User: What is the target?

Expert: It is a fungal mitochondrial monothiol glutaredoxin-5, from a family involved in iron-sulfur cluster handling.

User: Here are the sequences.

Target: MSRIFNLTKHAALRTGPFVRLQSRWLSDATKAAIEKEIKGNDVCVFMKGTPDEPMCGFSRATVTILTVQGVRNFKGVNVLEDPDLRSGIKEYSQWPTIPQVYVKGEFVGGCDIMLNMHKSGELESLLVKEGLIEPMTEASAADESTTGDKKGSS

Starting nanobody: QVQLQESGGGLVQAGGSLRLSCAASGTIRNADMAGWYRQAPGKERELVAGIFSSGILIYADSVKGRFTISRDNAKNTVYLQMNSLKPEDTAVYYCAVYFITRGRPVTVYNYWGQGTQVTVSS

In silico complex, binder last:
Amino acid sequence: MSRIFNLTKHAALRTGPFVRLQSRWLSDATKAAIEKEIKGNDVCVFMKGTPDEPMCGFSRATVTILTVQGVRNFKGVNVLEDPDLRSGIKEYSQWPTIPQVYVKGEFVGGCDIMLNMHKSGELESLLVKEGLIEPMTEASAADESTTGDKKGSS
Amino acid sequence: QVQLQESGGGLVQAGGSLRLSCAASGTIRNADMAGWYRQAPGKERELVAGIFSSGILIYADSVKGRFTISRDNAKNTVYLQMNSLKPEDTAVYYCAVYFITRGRPVTVYNYWGQGTQVTVSS
């Protein structure tokens, strides 16, 4: 849920302060800028720095994972240049940290989640399902097992 | 559905220590992240410390080396050890947990405690 309503529902019987994201109205301009980026790019990463010059280890690791998976044309958006964007993307996704990865307009996660999905194969499955990379060939594995030929072992 | 309750706040002199606890009514073993936030009067809420499901830890620069986050999955509890406290650490501290569901759409659910007051006197 991208709205504060989520917390209100879960705290209906509580009298304490409702800890809401500081929704000084995620401005219409900031929201529109975010949506333009995530809808205009199949893979979009809100990060510290740029893909060529990541400015934190988590952003660099995220770029590396996408590169290793074969995503050639992902958009990196440097949030350090725009404080409204930096706070706004956290409000938009309801995820509290940078970097943030979007695939086909849908939030996927930050660095930790990208690492887990990469290790488990879920990231490859997602990217293949969305048509963004080619699957690792089952035919190549089968060909190796059926032919017995010594191939490409360098 | 998770209910969180913070405890361990109070009044302490500068240089002192406090340990905050965040007890969960449901399992937080599967949380994608758990964290501690703080909010001083008139200021925006800020993430103080977080622990991801991978075990990766993050800290705000202002608390690095002084605060330590940890999690005990058997007790369904998240802790924040706060050492070398400063008057600037005075705030209401909130525990939060985050879950990502991978349906269509992908949704982030977050759950929050009511907060516990920490006051550091000079």

Where is the site?

Expert: It spans the target's loop from Q94 to T97, the strand around F107, and helical residues including F58, D112 and I113. Numbering is sequential along each chain, not an antibody scheme. All structures and binding outcomes here are computed, and none has been measured.

User: Explain how F52Y changes binding to the target.

Expert: It erodes predicted binding. The binder's F52, in CDR2, rests against the target's W95, T97 and D112. Tyrosine gives no reliable pose, perhaps because its hydroxyl has no room. The starting design remains the running best.

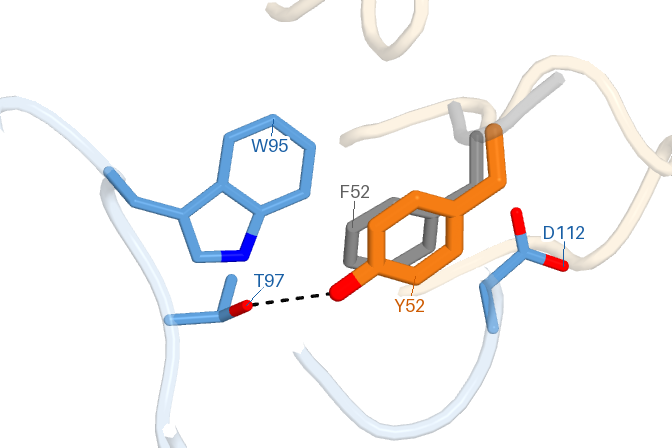
F52Y beside target W95, T97 and D112, with the old side chain gray, the new one orange and target residues blue. Dashes in these pictures mark polar contacts in a single prediction; only those that persist from model to model count as bonds in the text.

User: Before I put M33L/I58D on the order sheet, tell me: does it hurt binding?

Expert: No, it is predicted to help, and the pair joins the running best. In CDR1, leucine keeps methionine's contacts with target W95 and P96 but drops T97. In CDR2, aspartate meets target F58 as isoleucine did. The pose shifts, and the binder's R102 and N110 lose hydrogen bonds. These contacts don't explain the gain, and neither edit can be credited alone.

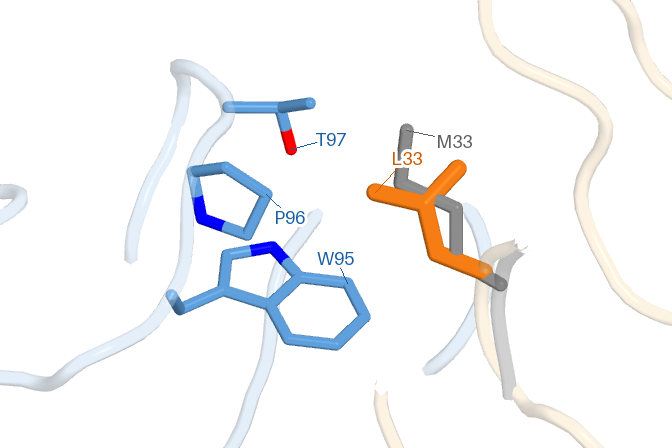
M33L beside target W95, P96 and T97.

User: Tell me plainly whether L33R helps or harms binding.

Expert: It harms it greatly in the prediction. Arginine still reaches target W95 and P96 and adds T97, but the pose moves. A long, charged side chain probably suits this largely nonpolar patch poorly, so L33 stays.

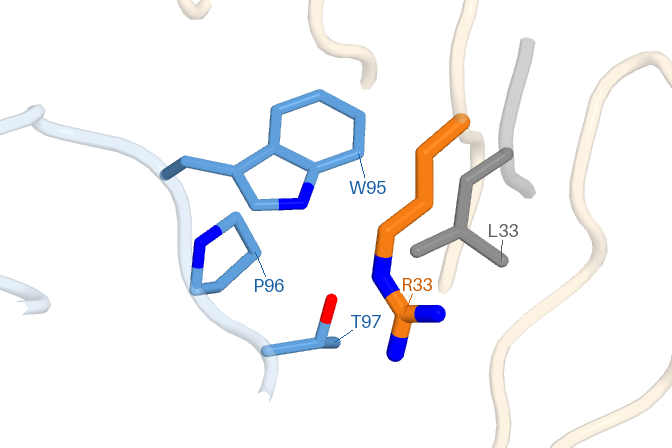
L33R beside target W95, P96 and T97.

User: If D58G went into the binder, would the complex be more or less stable?

Expert: Much less stable, as modelled. The binder's D58 lies against the target's F58, and with glycine no trustworthy pose emerges. Removing the side chain may both sacrifice that contact and loosen CDR2.

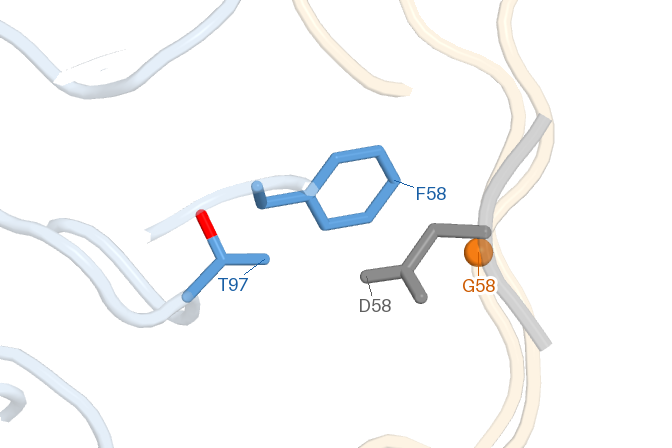
D58G near target F58 and T97.

User: Hypothetically, would I56L make this binder worse or better?

Expert: Better, by the prediction, so L56 is carried forward. Both side chains at this CDR2 position touch target F58, and now the binder's F52 does too. Moving the branch point outward may let these hydrophobic groups fit together more closely.

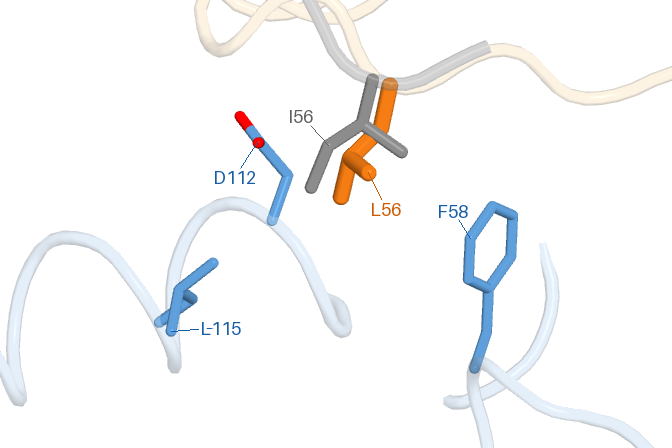
I56L near target F58, D112 and L115.

User: What happens to binding in the S54R variant?

Expert: It is expected to fall steeply. The binder's S54, in CDR2, hydrogen bonds to target D112. Arginine could in principle pair with that acid, yet it yields no dependable pose. The spot probably needs something small.

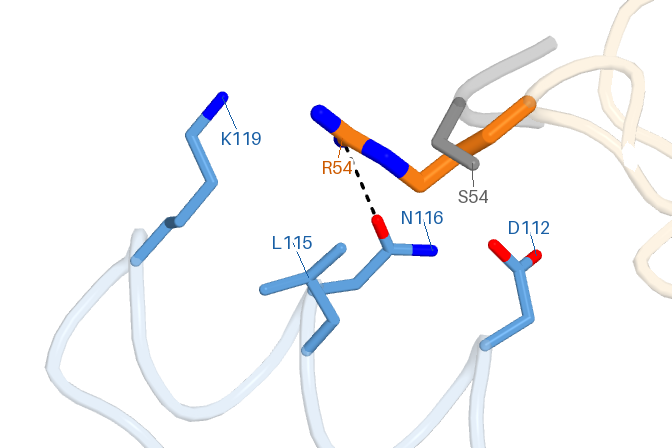
S54R near target D112, L115, N116 and K119.

User: Briefly, how does L56Y change binding?

Expert: It weakens predicted binding. Tyrosine touches target F58 as leucine does, but a salt bridge from binder R102 to target E122 disappears. The larger ring may nudge the binder out of place, so L56 stays.

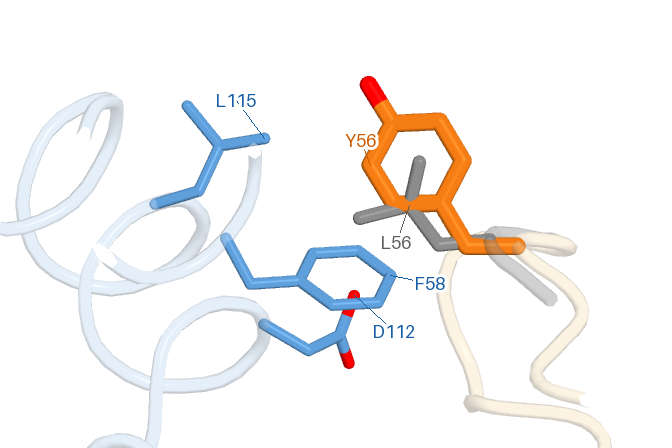
L56Y near target F58, D112 and L115.

User: Before I order Y98V, does it hurt binding?

Expert: No, the prediction is essentially neutral. At this CDR3 position, valine keeps tyrosine's contacts with target W95 and P96, while binder N110 gains a hydrogen bond to the backbone of target Q94. A large ring seems dispensable here, but the running best keeps Y98.

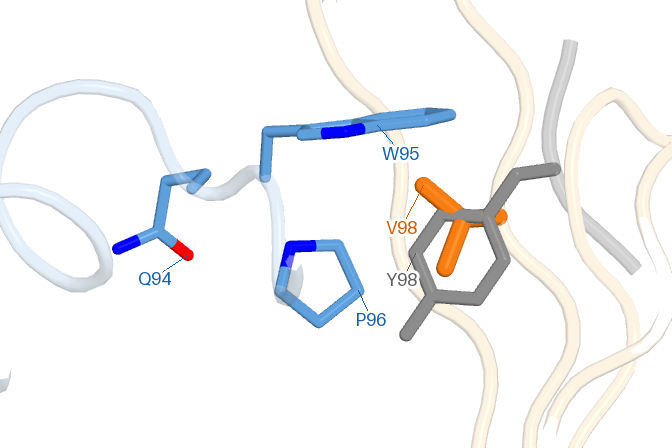
Y98V beside target Q94, W95 and P96.

User: Does F52W/I100P help or harm?

Expert: It harms predicted binding severely. The binder's F52 touches target F58, W95, T97 and D112, and its I100, in CDR3, touches W95, F107 and I113. The variant has no credible pose. Tryptophan may be too bulky or proline too restrictive, and this design cannot separate them.

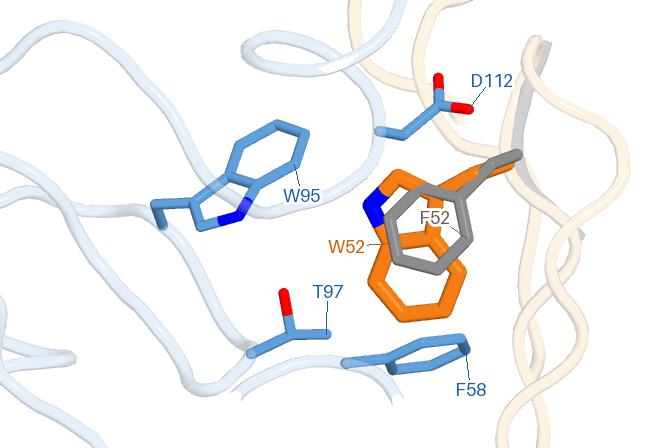
F52W, overlaid on the earlier design's pose, near target F58, W95, T97 and D112.

User: With L33T/Y98R, would the complex be more or less stable?

Expert: Far less stable, as computed. The binder's L33 and Y98 both cover target W95 and P96, and replacing them leaves the pose unresolved. Putting polar and charged groups on that patch together is a plausible cause, though each edit's share is unknown.

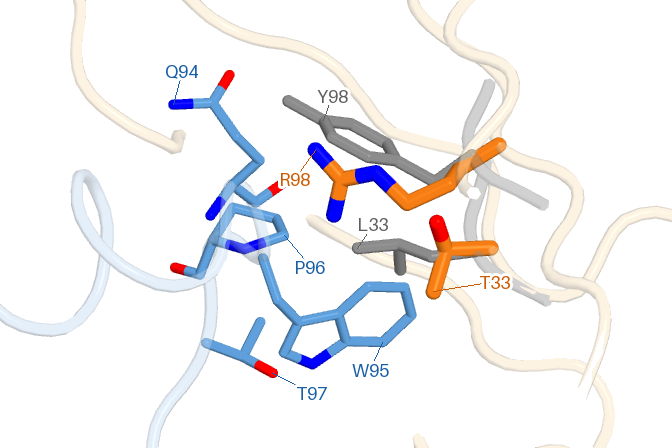
L33T/Y98R, overlaid on the earlier design's pose, near target Q94, W95, P96 and T97.

User: Would Y98H make the binder worse or better?

Expert: Better, in the model, and H98 enters the running best. Histidine keeps the contacts with target W95 and P96. Binder N110 gains a hydrogen bond to the target's Q94 backbone, while binder F52 leaves W95. Valine gains that bond too without improving, so the compact ring's fit may be what matters.

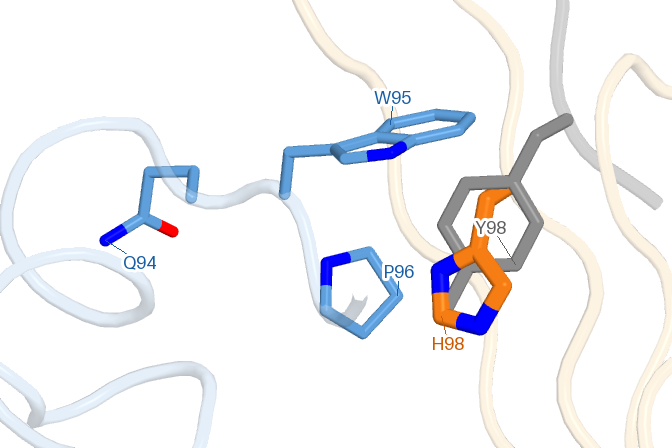
Y98H beside target Q94, W95 and P96.

User: What happens to binding with H98M?

Expert: Predicted binding drops sharply, so H98 stays. Methionine holds target P96 but loses W95, and binder N110 loses its bond to Q94. Binder F52 regains W95, apparently without compensating. Tyrosine, valine and histidine all reach W95, which suggests that this position needs that contact.

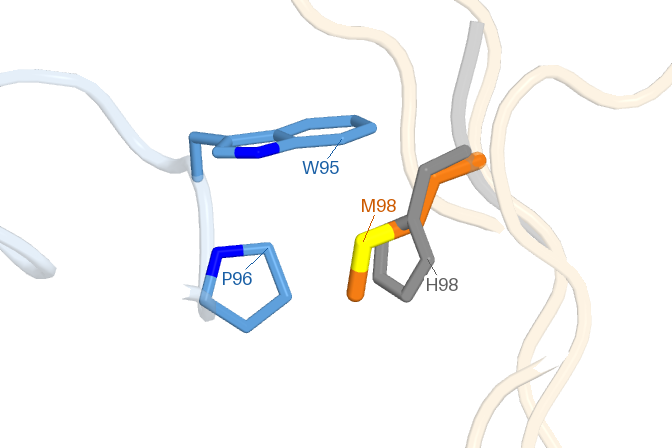
H98M beside target W95 and P96.

User: How does F52V change binding?

Expert: It badly erodes modelled binding. Valine keeps target D112 but trades T97 for F58, and the pose shifts. Binder S54 loses its hydrogen bond to D112, and framework Y37 leaves target P96. Binder D32 moves against D112, bringing two negative charges together. The phenyl ring probably acts as a spacer that holds CDR2 in position.

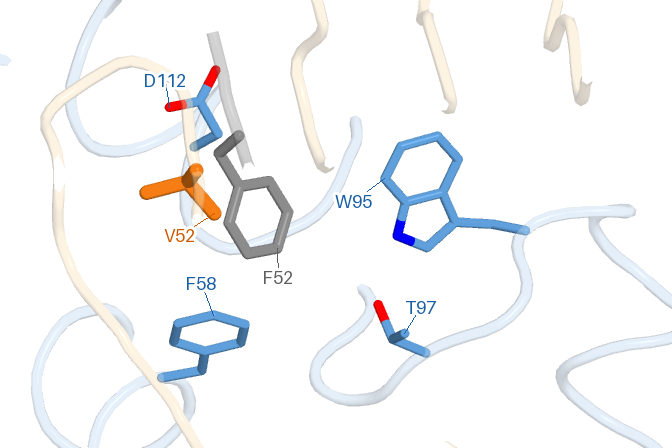
F52V near target F58, W95, T97 and D112.

User: Before I order I100P by itself, does it hurt?

Expert: Yes, predicted binding suffers greatly even without F52W. Proline keeps target W95 and I113 but loses F107, and the salt bridge from binder R102 to target E122 breaks. Its ring probably fills this hydrophobic patch poorly and constrains the CDR3 backbone.

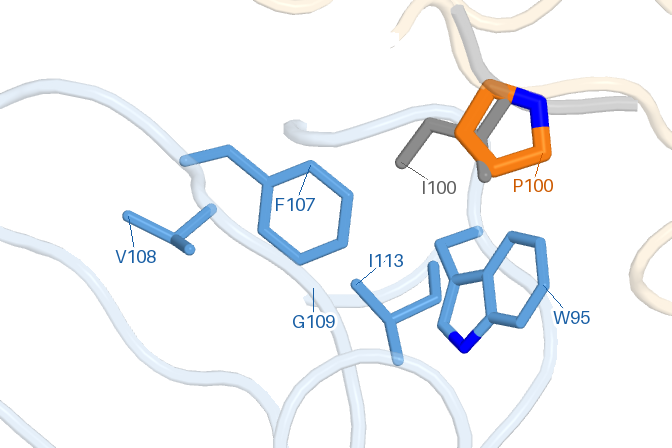
I100P near target W95, F107 and I113.

User: Plainly, does F52I/S53I help or harm?

Expert: It does great harm in the prediction. Binder I52 trades target T97 for F58 in a shifted pose. Next door, S53 hydrogen bonds to target D112, whereas I53 only grazes N116. Binder S54 also loses its bond to D112, and binder D32 approaches that acid. The resemblance to F52V suggests that losing the ring contributes, but the share of S53I is unknown.

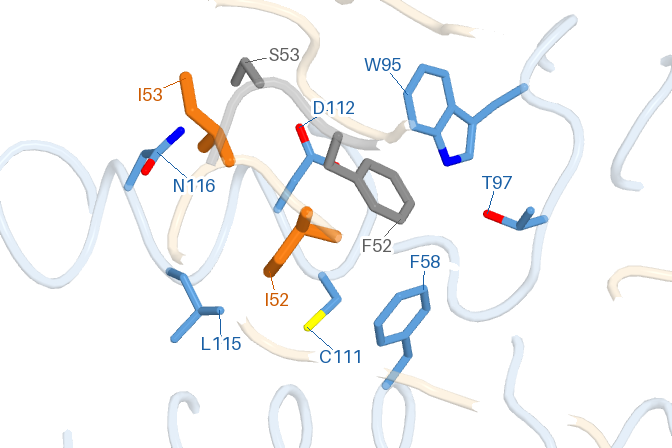
F52I/S53I near target F58, T97, D112 and N116.

User: If S53T/I100V went in, would the complex be more or less stable?

Expert: More stable, as predicted, and both edits are kept. Binder T53 hydrogen bonds to target D112 with backbone involvement, and S54 adds a backbone bond there. V100 retains isoleucine's contacts with target W95, F107 and I113. Binder R102 gives up its E122 salt bridge but settles against I113, and binder V106 meets target E106. These conservative edits may seat the loops more snugly, though neither is isolated.

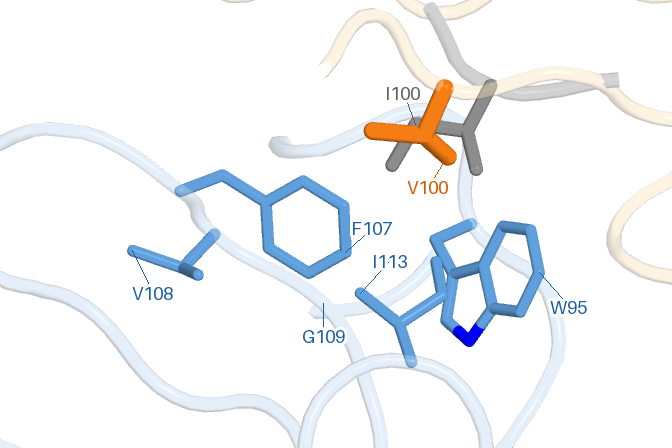
I100V near target W95, F107 and I113.

User: Which design is best overall?

Expert: That one, carrying M33L/S53T/I56L/I58D/Y98H/I100V. It has a confidently modelled interface and is predicted to bind far better than the start.

Final sequence: QVQLQESGGGLVQAGGSLRLSCAASGTIRNADLAGWYRQAPGKERELVAGIFTSGLLDYADSVKGRFTISRDNAKNTVYLQMNSLKPEDTAVYYCAVHFVTRGRPVTVYNYWGQGTQVTVSS

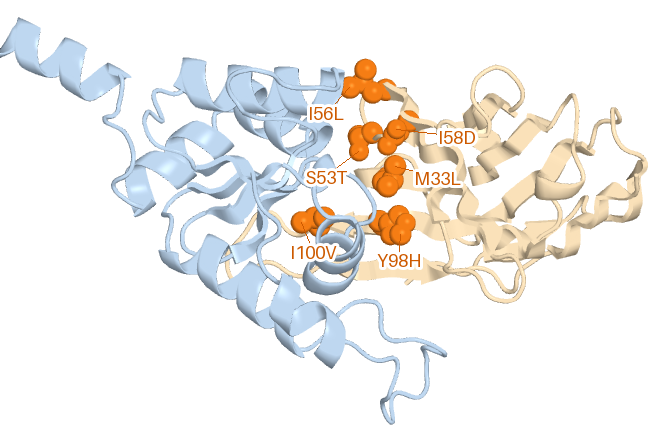
The final complex, with the target pale blue, the binder pale orange and side chains that differ from the start as orange spheres.

User: What does this target want from a binder?

Expert: The predictions favor close packing around the target's W95 and P96, from leucine at binder position 33 and histidine at 98. A branched hydrophobic residue at 100 links W95 to F107 and I113. Target F58 is met by the binder's F52, L56 and D58, while small hydroxyl-bearing residues at 53 and 54 hydrogen bond to target D112. Binder R104 forms salt bridges with target E106 and E130, though no edit tests it.

The predictions favor keeping phenylalanine at 52, since every design that replaces it fares worse. They also argue against arginine at 33 or 54, tyrosine at 56, glycine at 58, methionine at 98 and proline at 100.